# Stepwise substitutions in a nanobody against an acyl carrier protein

A methionine stands out at this site, its flexible, hydrophobic side chain lying on a largely helical surface near an arginine and several acidic residues. The target is an acyl carrier protein from Salinisphaera, and the binder is a 123-residue nanobody (VHH). The structures and all effects on binding come from computation, so they are plausible estimates rather than measurements.

Target sequence: MNEQLRSVIADALDLEPAEVTPELTRGSDAVAWDSMGHLRLITAVEETFDIRLSMDEIEGITTAAELDGCVTTHTANK

Starting nanobody: QVQLQESGGGLVQPGGSLRLSCAASGDSIDPYIMGWYRQAPGHQRELVAVKFPTGRELYTESVKGRFTISRDNARKMVYLQMNSLKPEDTAVYYCNALRVYKAGGRYAFDTYWGQGTQVTVSS

Backbone model:
Amino acid sequence: MNEQLRSVIADALDLEPAEVTPELTRGSDAVAWDSMGHLRLITAVEETFDIRLSMDEIEGITTAAELDGCVTTHTANK
Amino acid sequence: QVQLQESGGGLVQPGGSLRLSCAASGDSIDPYIMGWYRQAPGHQRELVAVKFPTGRELYTESVKGRFTISRDNARKMVYLQMNSLKPEDTAVYYCNALRVYKAGGRYAFDTYWGQGTQVTVSS
Repeated sequence: MNEQLRSVIADALDLEPAEVTPELTRGSDAVAWDSMGHLRLITAVEETFDIRLSMDEIEGITTAAELDGCVTTHTANK
Repeated sequence: QVQLQESGGGLVQPGGSLRLSCAASGDSIDPYIMGWYRQAPGHQRELVAVKFPTGRELYTESVKGRFTISRDNARKMVYLQMNSLKPEDTAVYYCNALRVYKAGGRYAFDTYWGQGTQVTVSS
């Protein structure tokens, strides 16, 4: 997983970087990754990587691994 | 600092319309992502709609085409036009202001909530 992305996820969800695993899942035991946490995270990711996710991507991302994949795809296209 | 106060909730029949208002006081809302969230009994608070300073809008799937968020920065007002209301839209609706910025090399988040306004859709 991208280390810069790990740091952004940790900031947005109020986690330690070590707690950010690829399996980290929206709405599960990570209570900070609720609807507000998701908006915080997506906003910070778009700013960090200078990318813009589609509405379908934003609504459909449920794991840190999926978000990492989206970031990889969008930054490869820049 | 931003203080938020919602109004415009009420009882409405299915198929009806309501317009929610959110009045902000304190700082300008210009840099904030302004939003509406809702919470029904027994459910977590969920995002309904947000409007970015850039004009970008996001809606949860269940309200697309029925709800419209708007903002008037000069008057510090945010609105939610709710059309074709359904019983499942029944909830307390909260106005929200979110600012994302960097402090000390890390992301920080300023988040402000209103007290909520009840919307009840019942036949």

Numbering is sequential along each chain and follows no antibody scheme. In the starting model, the nanobody's CDR3 lay across target Met36, Arg40 and Ala44 and reached Asp11. Its CDR2 met target Glu46 and Met55, while framework residues gathered around target Ser35 and Met36. Each step was made on the best design up to that point, called the current lead, and compared with it.

## Step 1: Pro31Asp + Thr111Val

Pro31Asp + Thr111Val gave a better predicted binder and became the current lead. Position 31, in CDR1, had no lasting contact with the target in either form. In CDR3, Thr111 had rested against target Met36 and hydrogen-bonded to target Arg40, whereas valine kept only the methionine contact. A similarly shaped but fully nonpolar side chain may suit that neighbour, although neither substitution was tested alone.

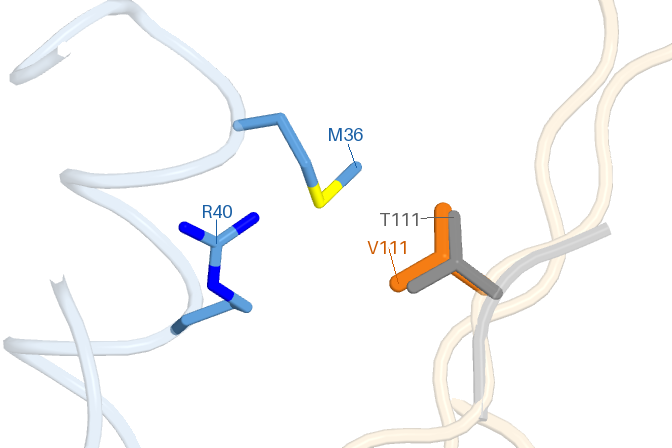
Thr111Val beside target Met36 and Arg40, with the old side chain in gray, the new one in orange and target residues in blue. Only one of the repeated predictions is pictured each time, with dashes for its possible hydrogen bonds; the text goes by what most predictions agree on, which may be fewer bonds.

## Step 2: Tyr107Trp

Predicted binding was improved by Tyr107Trp in CDR3, and it was carried forward. Like tyrosine, tryptophan lay against target Val8, Asp11, Ala44, Glu47 and Thr48, hydrogen-bonding to Thr48 and, through its own backbone, to Asp11. Tyrosine's bonds to the backbone of target Ala44 and Thr48 were lost. The broader indole ring probably covered this patch well enough to outweigh them.

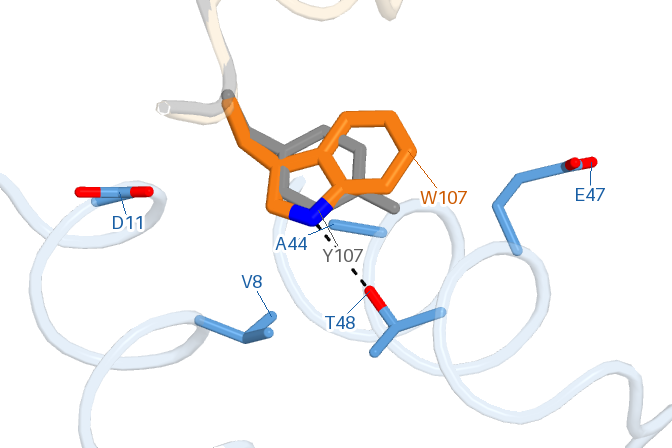
Tyr107Trp among target Val8, Asp11, Ala44, Glu47 and Thr48.

## Step 3: Asp31Pro + Leu98Phe + Val111Thr

Asp31Pro + Leu98Phe + Val111Thr produced a much poorer predicted binder and was discarded. Two of these substitutions undid step 1, with Pro31 again making no stable contact and Thr111 trading target Met36 for a hydrogen bond to Arg40. In CDR3, Phe98 touched target Met36, Leu39 and Arg40 just as leucine had. The rigid ring may have fitted less well, but its effect could not be separated from the reversions.

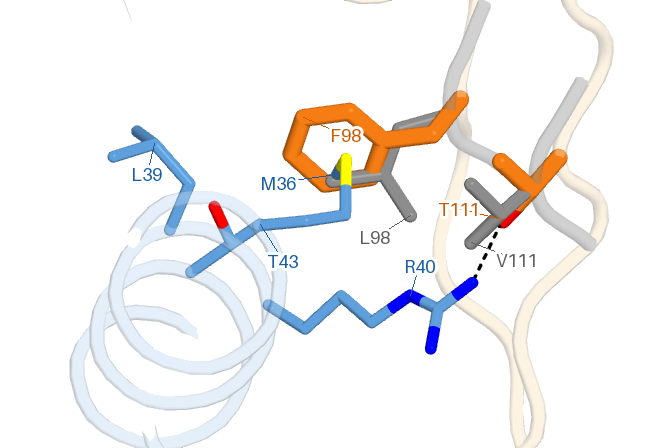
Leu98Phe and Val111Thr with target Met36, Leu39, Arg40 and Thr43.

## Step 4: Asp31Gly + Trp107Tyr + Val111Asp

Predicted affinity was far lower with Asp31Gly + Trp107Tyr + Val111Asp, so the current lead stayed. Gly31 had no persistent target contact, and Tyr107 returned to much the same patch, giving up the ring favored in step 2. Asp111 formed a salt bridge with target Arg40 but left Met36, while framework contacts with target Ser35 disappeared. The new ion pair evidently did not compensate for the other changes.

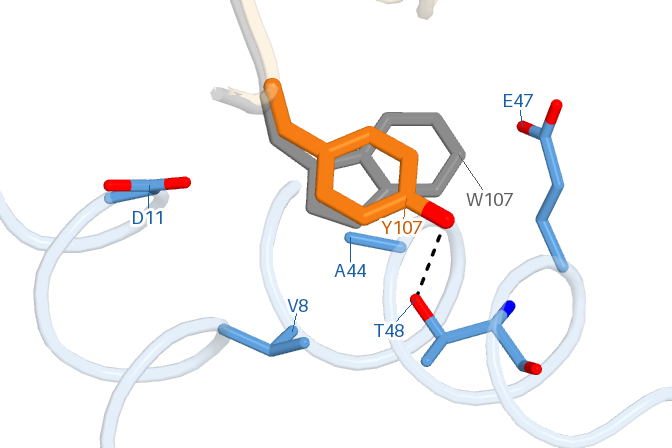
Trp107Tyr with target Val8, Asp11, Ala44, Glu47 and Thr48.

## Step 5: Tyr59Phe + Arg106Glu

Tyr59Phe + Arg106Glu was predicted to be strongly deleterious and was dropped. In CDR3, Arg106 had formed a salt bridge with target Asp11, and glutamate put a negative charge beside that carboxylate instead. Position 59, in CDR2, only grazed the target with either ring. The charge reversal was the likelier cause, though the hydrogen bond from nanobody Thr60 to target Glu59 was also lost.

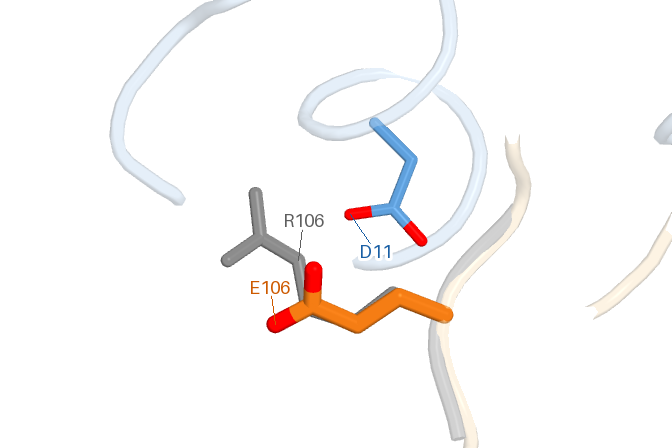
Arg106Glu next to target Asp11.

## Step 6: Leu98Trp

Leu98Trp on its own greatly reduced predicted binding and was not kept. Tryptophan met the same target residues as leucine (Met36, Leu39 and Arg40), but framework Tyr37 lost its contact with target Ser35. Taken with step 3, this suggested that a large aromatic ring crowds the middle of the interface. Touching the same neighbours does not guarantee an equally good fit.

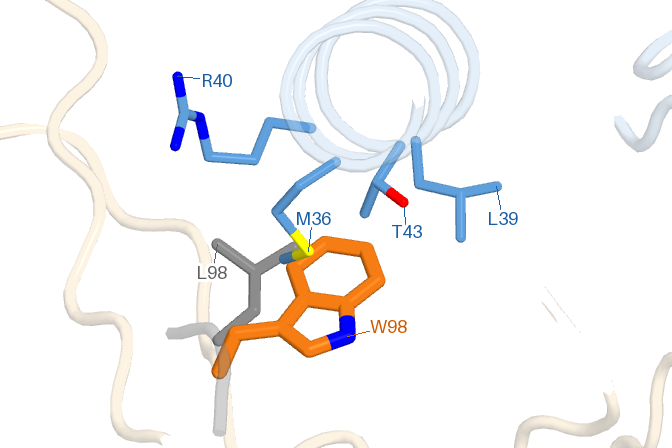
Leu98Trp with target Met36, Leu39, Arg40 and Thr43.

## Step 7: Arg56Tyr

With Arg56Tyr in CDR2, predicted affinity was lower, and arginine was retained. It had formed a salt bridge with target Glu46 and a hydrogen bond to the backbone of target Leu53, despite lying near target Arg52. Tyrosine preserved the backbone bond and settled against target Met55 and Ile58, but could not supply the salt bridge. The added nonpolar contact was apparently an inadequate replacement.

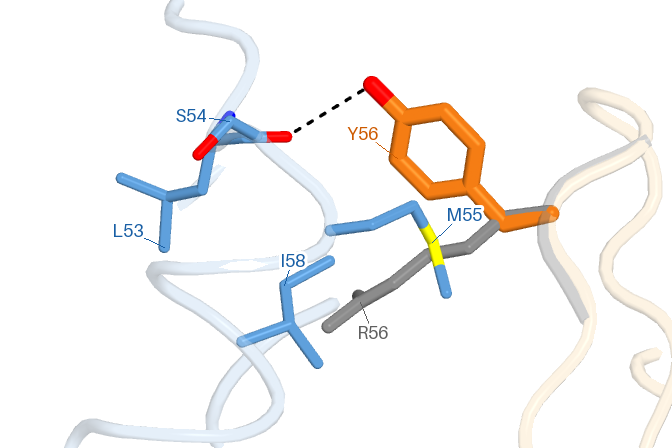
Arg56Tyr with target Leu53, Ser54, Met55 and Ile58, the old binder laid onto the new pose.

## Step 8: Val50Gly + Leu98Pro

Val50Gly + Leu98Pro was predicted to impair binding severely and was rejected. The model could not place this nanobody reliably, so there were no new contacts to interpret. Val50, in CDR2, had only brushed target Leu39, while Leu98 had been lodged against Met36, Leu39 and Arg40. Both substitutions removed hydrophobic bulk, and either glycine or proline could also have disturbed the backbone.

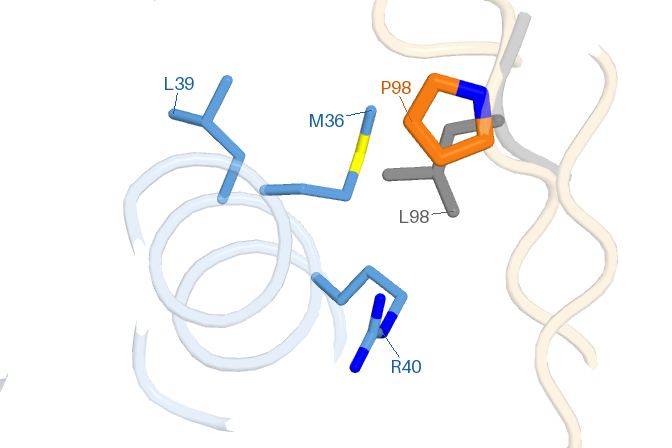
Leu98Pro with target Met36, Leu39 and Arg40.

## Step 9: Arg106Leu + Phe109Leu

The nanobody carrying Arg106Leu + Phe109Leu was a far poorer predicted binder and was set aside. Leu106 still touched target Asp11 but had no charge to pair with it. Phe109, also in CDR3, had spanned target Ala12, Arg40 and Ala44, whereas leucine reached only Arg40. Alanines leave room for a broad ring on a helical surface, and leucine probably left that space underfilled. Either loss could have driven the result.

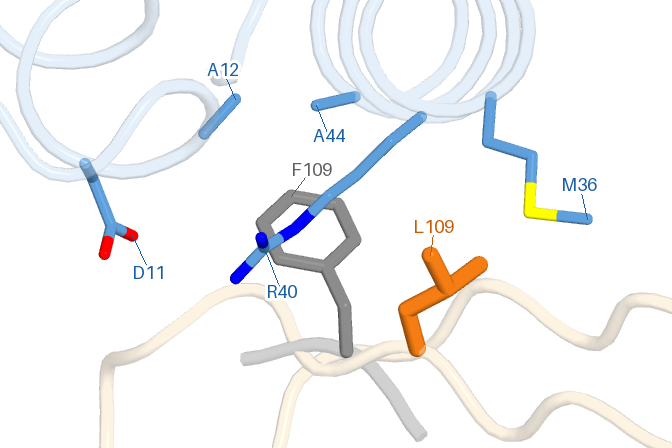
Phe109Leu with target Asp11, Ala12, Met36, Arg40 and Ala44.

## Step 10: Tyr59Phe + Val111Phe

Predicted binding was reduced by Tyr59Phe + Val111Phe, leaving the current lead in place. Phe59 remained at the fringe, skimming target Met55 and Glu59. Phe111 lost valine's contact with target Met36 and only just reached Arg40. If position 111 was responsible, compact shape mattered there as well as hydrophobicity.

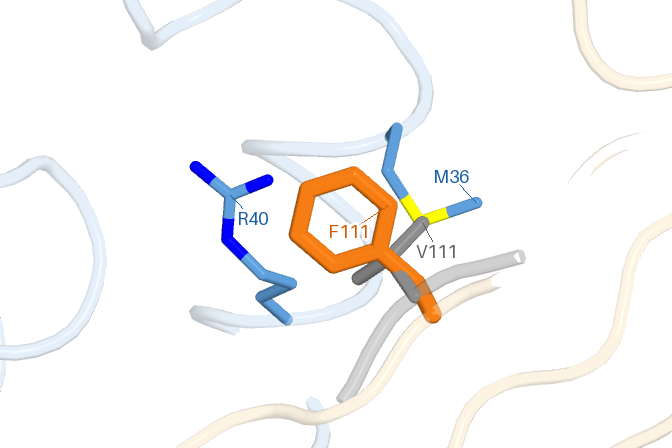
Val111Phe near target Met36 and Arg40.

## Step 11: Ile33Thr + Arg56Glu

Ile33Thr + Arg56Glu lowered predicted affinity sharply and was not adopted. In CDR1, Ile33 had leaned on target Thr43, a contact the smaller threonine failed to hold. Glu56 formed a salt bridge with target Arg52 but gave up arginine's links to target Glu46 and the Leu53 backbone. Turning a nearby repulsion into an attraction looks appealing, but here it came with several losses whose separate costs were unknown.

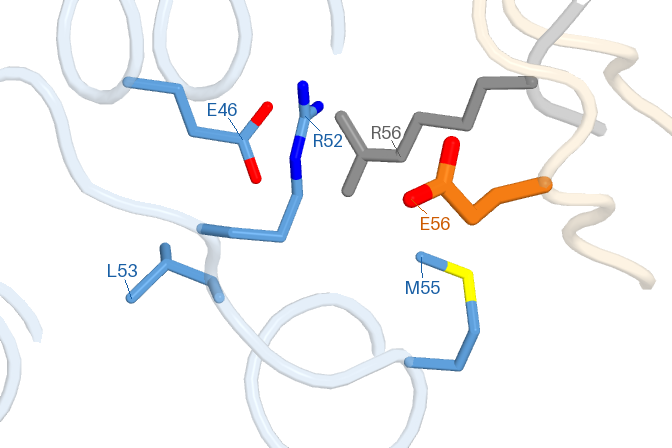
Arg56Glu with target Glu46, Arg52, Leu53 and Met55.

## Step 12: Phe52Tyr + Tyr59Ile + Val100Ala

Phe52Tyr + Tyr59Ile + Val100Ala was predicted to be beneficial, and all three substitutions entered the current lead. In CDR2, position 52 exchanged a faint contact with target Thr43 for faint ones with Leu39 and Glu46, and Ile59 grazed target Met55 as tyrosine had. In CDR3, shortening Val100 to alanine loosened its contact with target Thr43. Meanwhile, nanobody Leu58 gained contact with target Ile58. The loops may have settled more comfortably, but the contacts did not clearly explain the gain or single out one substitution.

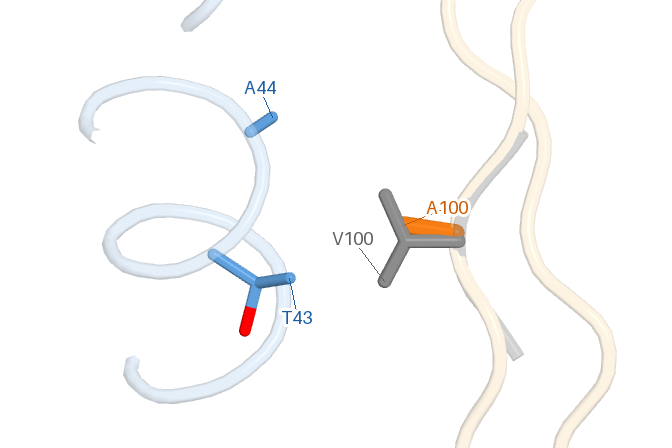
Val100Ala beside target Thr43 and Ala44.

## Step 13: Ile33Gln + Phe109Val

Predicted binding was greatly reduced by Ile33Gln + Phe109Val, and neither was kept. No dependable arrangement of the complex emerged. The pair replaced the nonpolar side chain against target Thr43 with a polar one and removed the ring spanning target Ala12, Arg40 and Ala44. This step alone could not show which mattered more.

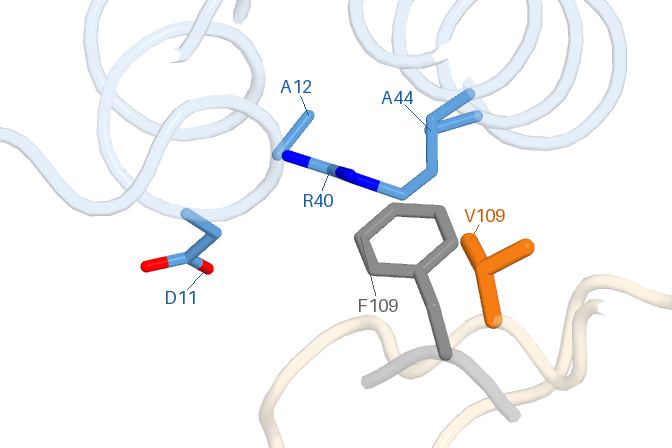
Phe109Val with target Asp11, Ala12, Arg40 and Ala44.

## Step 14: Leu58His + Phe109Met

Leu58His + Phe109Met made a much poorer predicted binder and was discarded. The nanobody adopted a different pose. In CDR2, Leu58 had nestled against target Met55 and Ile58, but histidine instead touched target Arg26 and hydrogen-bonded to its backbone. Met109 lay against target Met36 and Leu39, away from phenylalanine's patch. A more polar residue at one hydrophobic contact and a flexible chain at another probably failed to hold the original orientation.

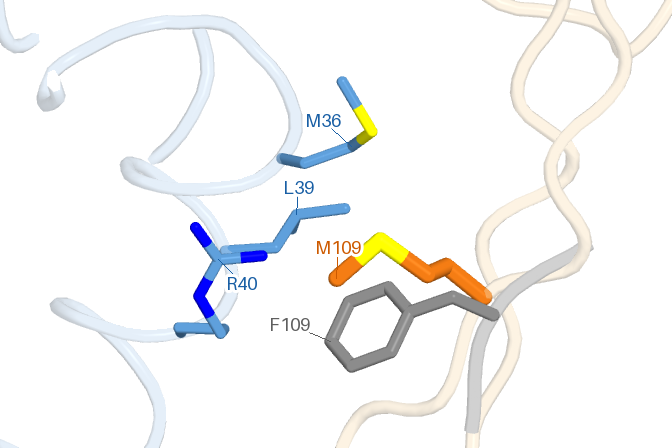
Phe109Met with target Met36, Leu39 and Arg40, the old binder laid onto the new pose.

## Step 15: Phe109Val

Phe109Val alone was predicted to be highly deleterious, so phenylalanine stayed. As in step 13, the model found no trustworthy placement, this time with Ile33 intact. Valine was presumably too short to bridge target Ala12, Arg40 and Ala44. The leucine and methionine variants were consistent with a need for a broad ring here, though each had carried a second substitution.

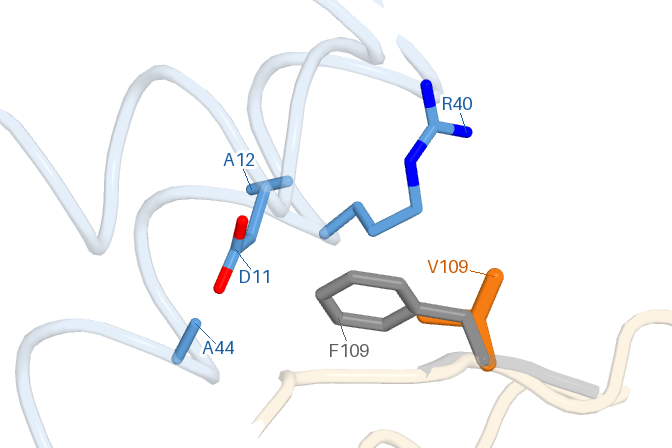
Phe109Val as a single substitution, with target Asp11, Ala12, Arg40 and Ala44.

## Step 16: Arg56Lys

Arg56Lys was predicted to impair binding and was not carried forward. Lysine kept the salt bridge with target Glu46 but lost the hydrogen bond to the Leu53 backbone and the contact with target Arg52. This complemented step 7, where tyrosine kept the backbone bond and lost the salt bridge. Arginine's long, forked side chain was probably favored because it could make both at once.

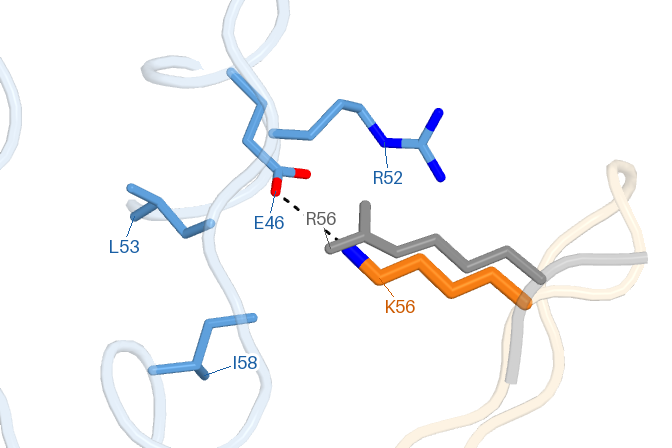
Arg56Lys with target Glu46, Arg52, Leu53 and Ile58.

## Step 17: Ile59Ser

Predicted binding was essentially unchanged by Ile59Ser, and the current lead kept isoleucine. Both side chains made only glancing contact with target Met55, although nanobody Leu58 no longer met target Ile58. Such tolerance of a small polar residue suggested that position 59 contributed little directly.

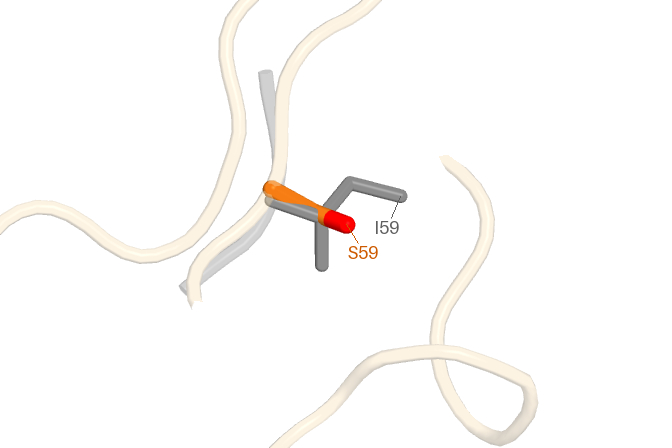
Ile59Ser, with no target residue close enough to be drawn.

## The final design

The best design overall came from step 12 and carried Pro31Asp + Phe52Tyr + Tyr59Ile + Val100Ala + Tyr107Trp + Thr111Val. It was a far better predicted binder than the starting nanobody, and its interface was modelled with confidence.

Final nanobody: QVQLQESGGGLVQPGGSLRLSCAASGDSIDDYIMGWYRQAPGHQRELVAVKYPTGRELITESVKGRFTISRDNARKMVYLQMNSLKPEDTAVYYCNALRAYKAGGRWAFDVYWGQGTQVTVSS

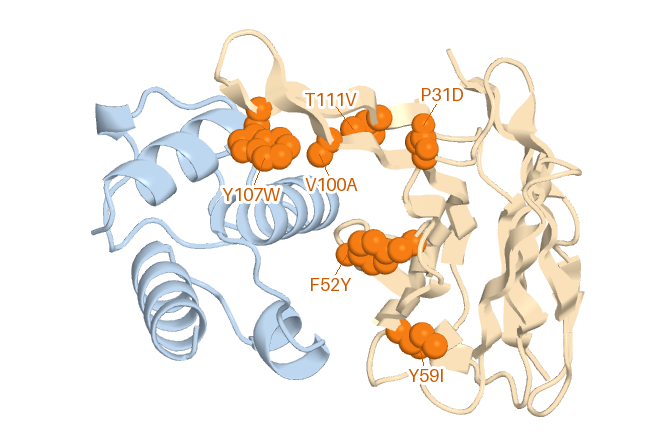
The whole final complex, with the target in pale blue, the nanobody in pale orange and the side chains that differ from the start as orange spheres.

## What this target wants from a binder

The predictions favored a hydrophobic CDR3 with closely matched side-chain sizes. Tryptophan suited position 107, over target Val8, Ala44 and Thr48, and phenylalanine suited 109, across target Ala12, Arg40 and Ala44. Around target Met36, the preference was for leucine at 98 and, less certainly, valine at 111, alongside framework Tyr37 and Trp113.

At the edges, the models favored arginine at 56, reaching both target Glu46 and the Leu53 backbone. Evidence from combined substitutions also supported keeping Arg106 opposite target Asp11, Leu58 against target Met55 and Ile58, and Ile33 against target Thr43. Position 59 appeared tolerant.

The predictions argued against shrinking Phe109, putting an aromatic ring at 98 or replacing Arg56, even with lysine. More tentatively, they disfavored placing an acid beside target Asp11 or giving up established contacts to gain a new salt bridge.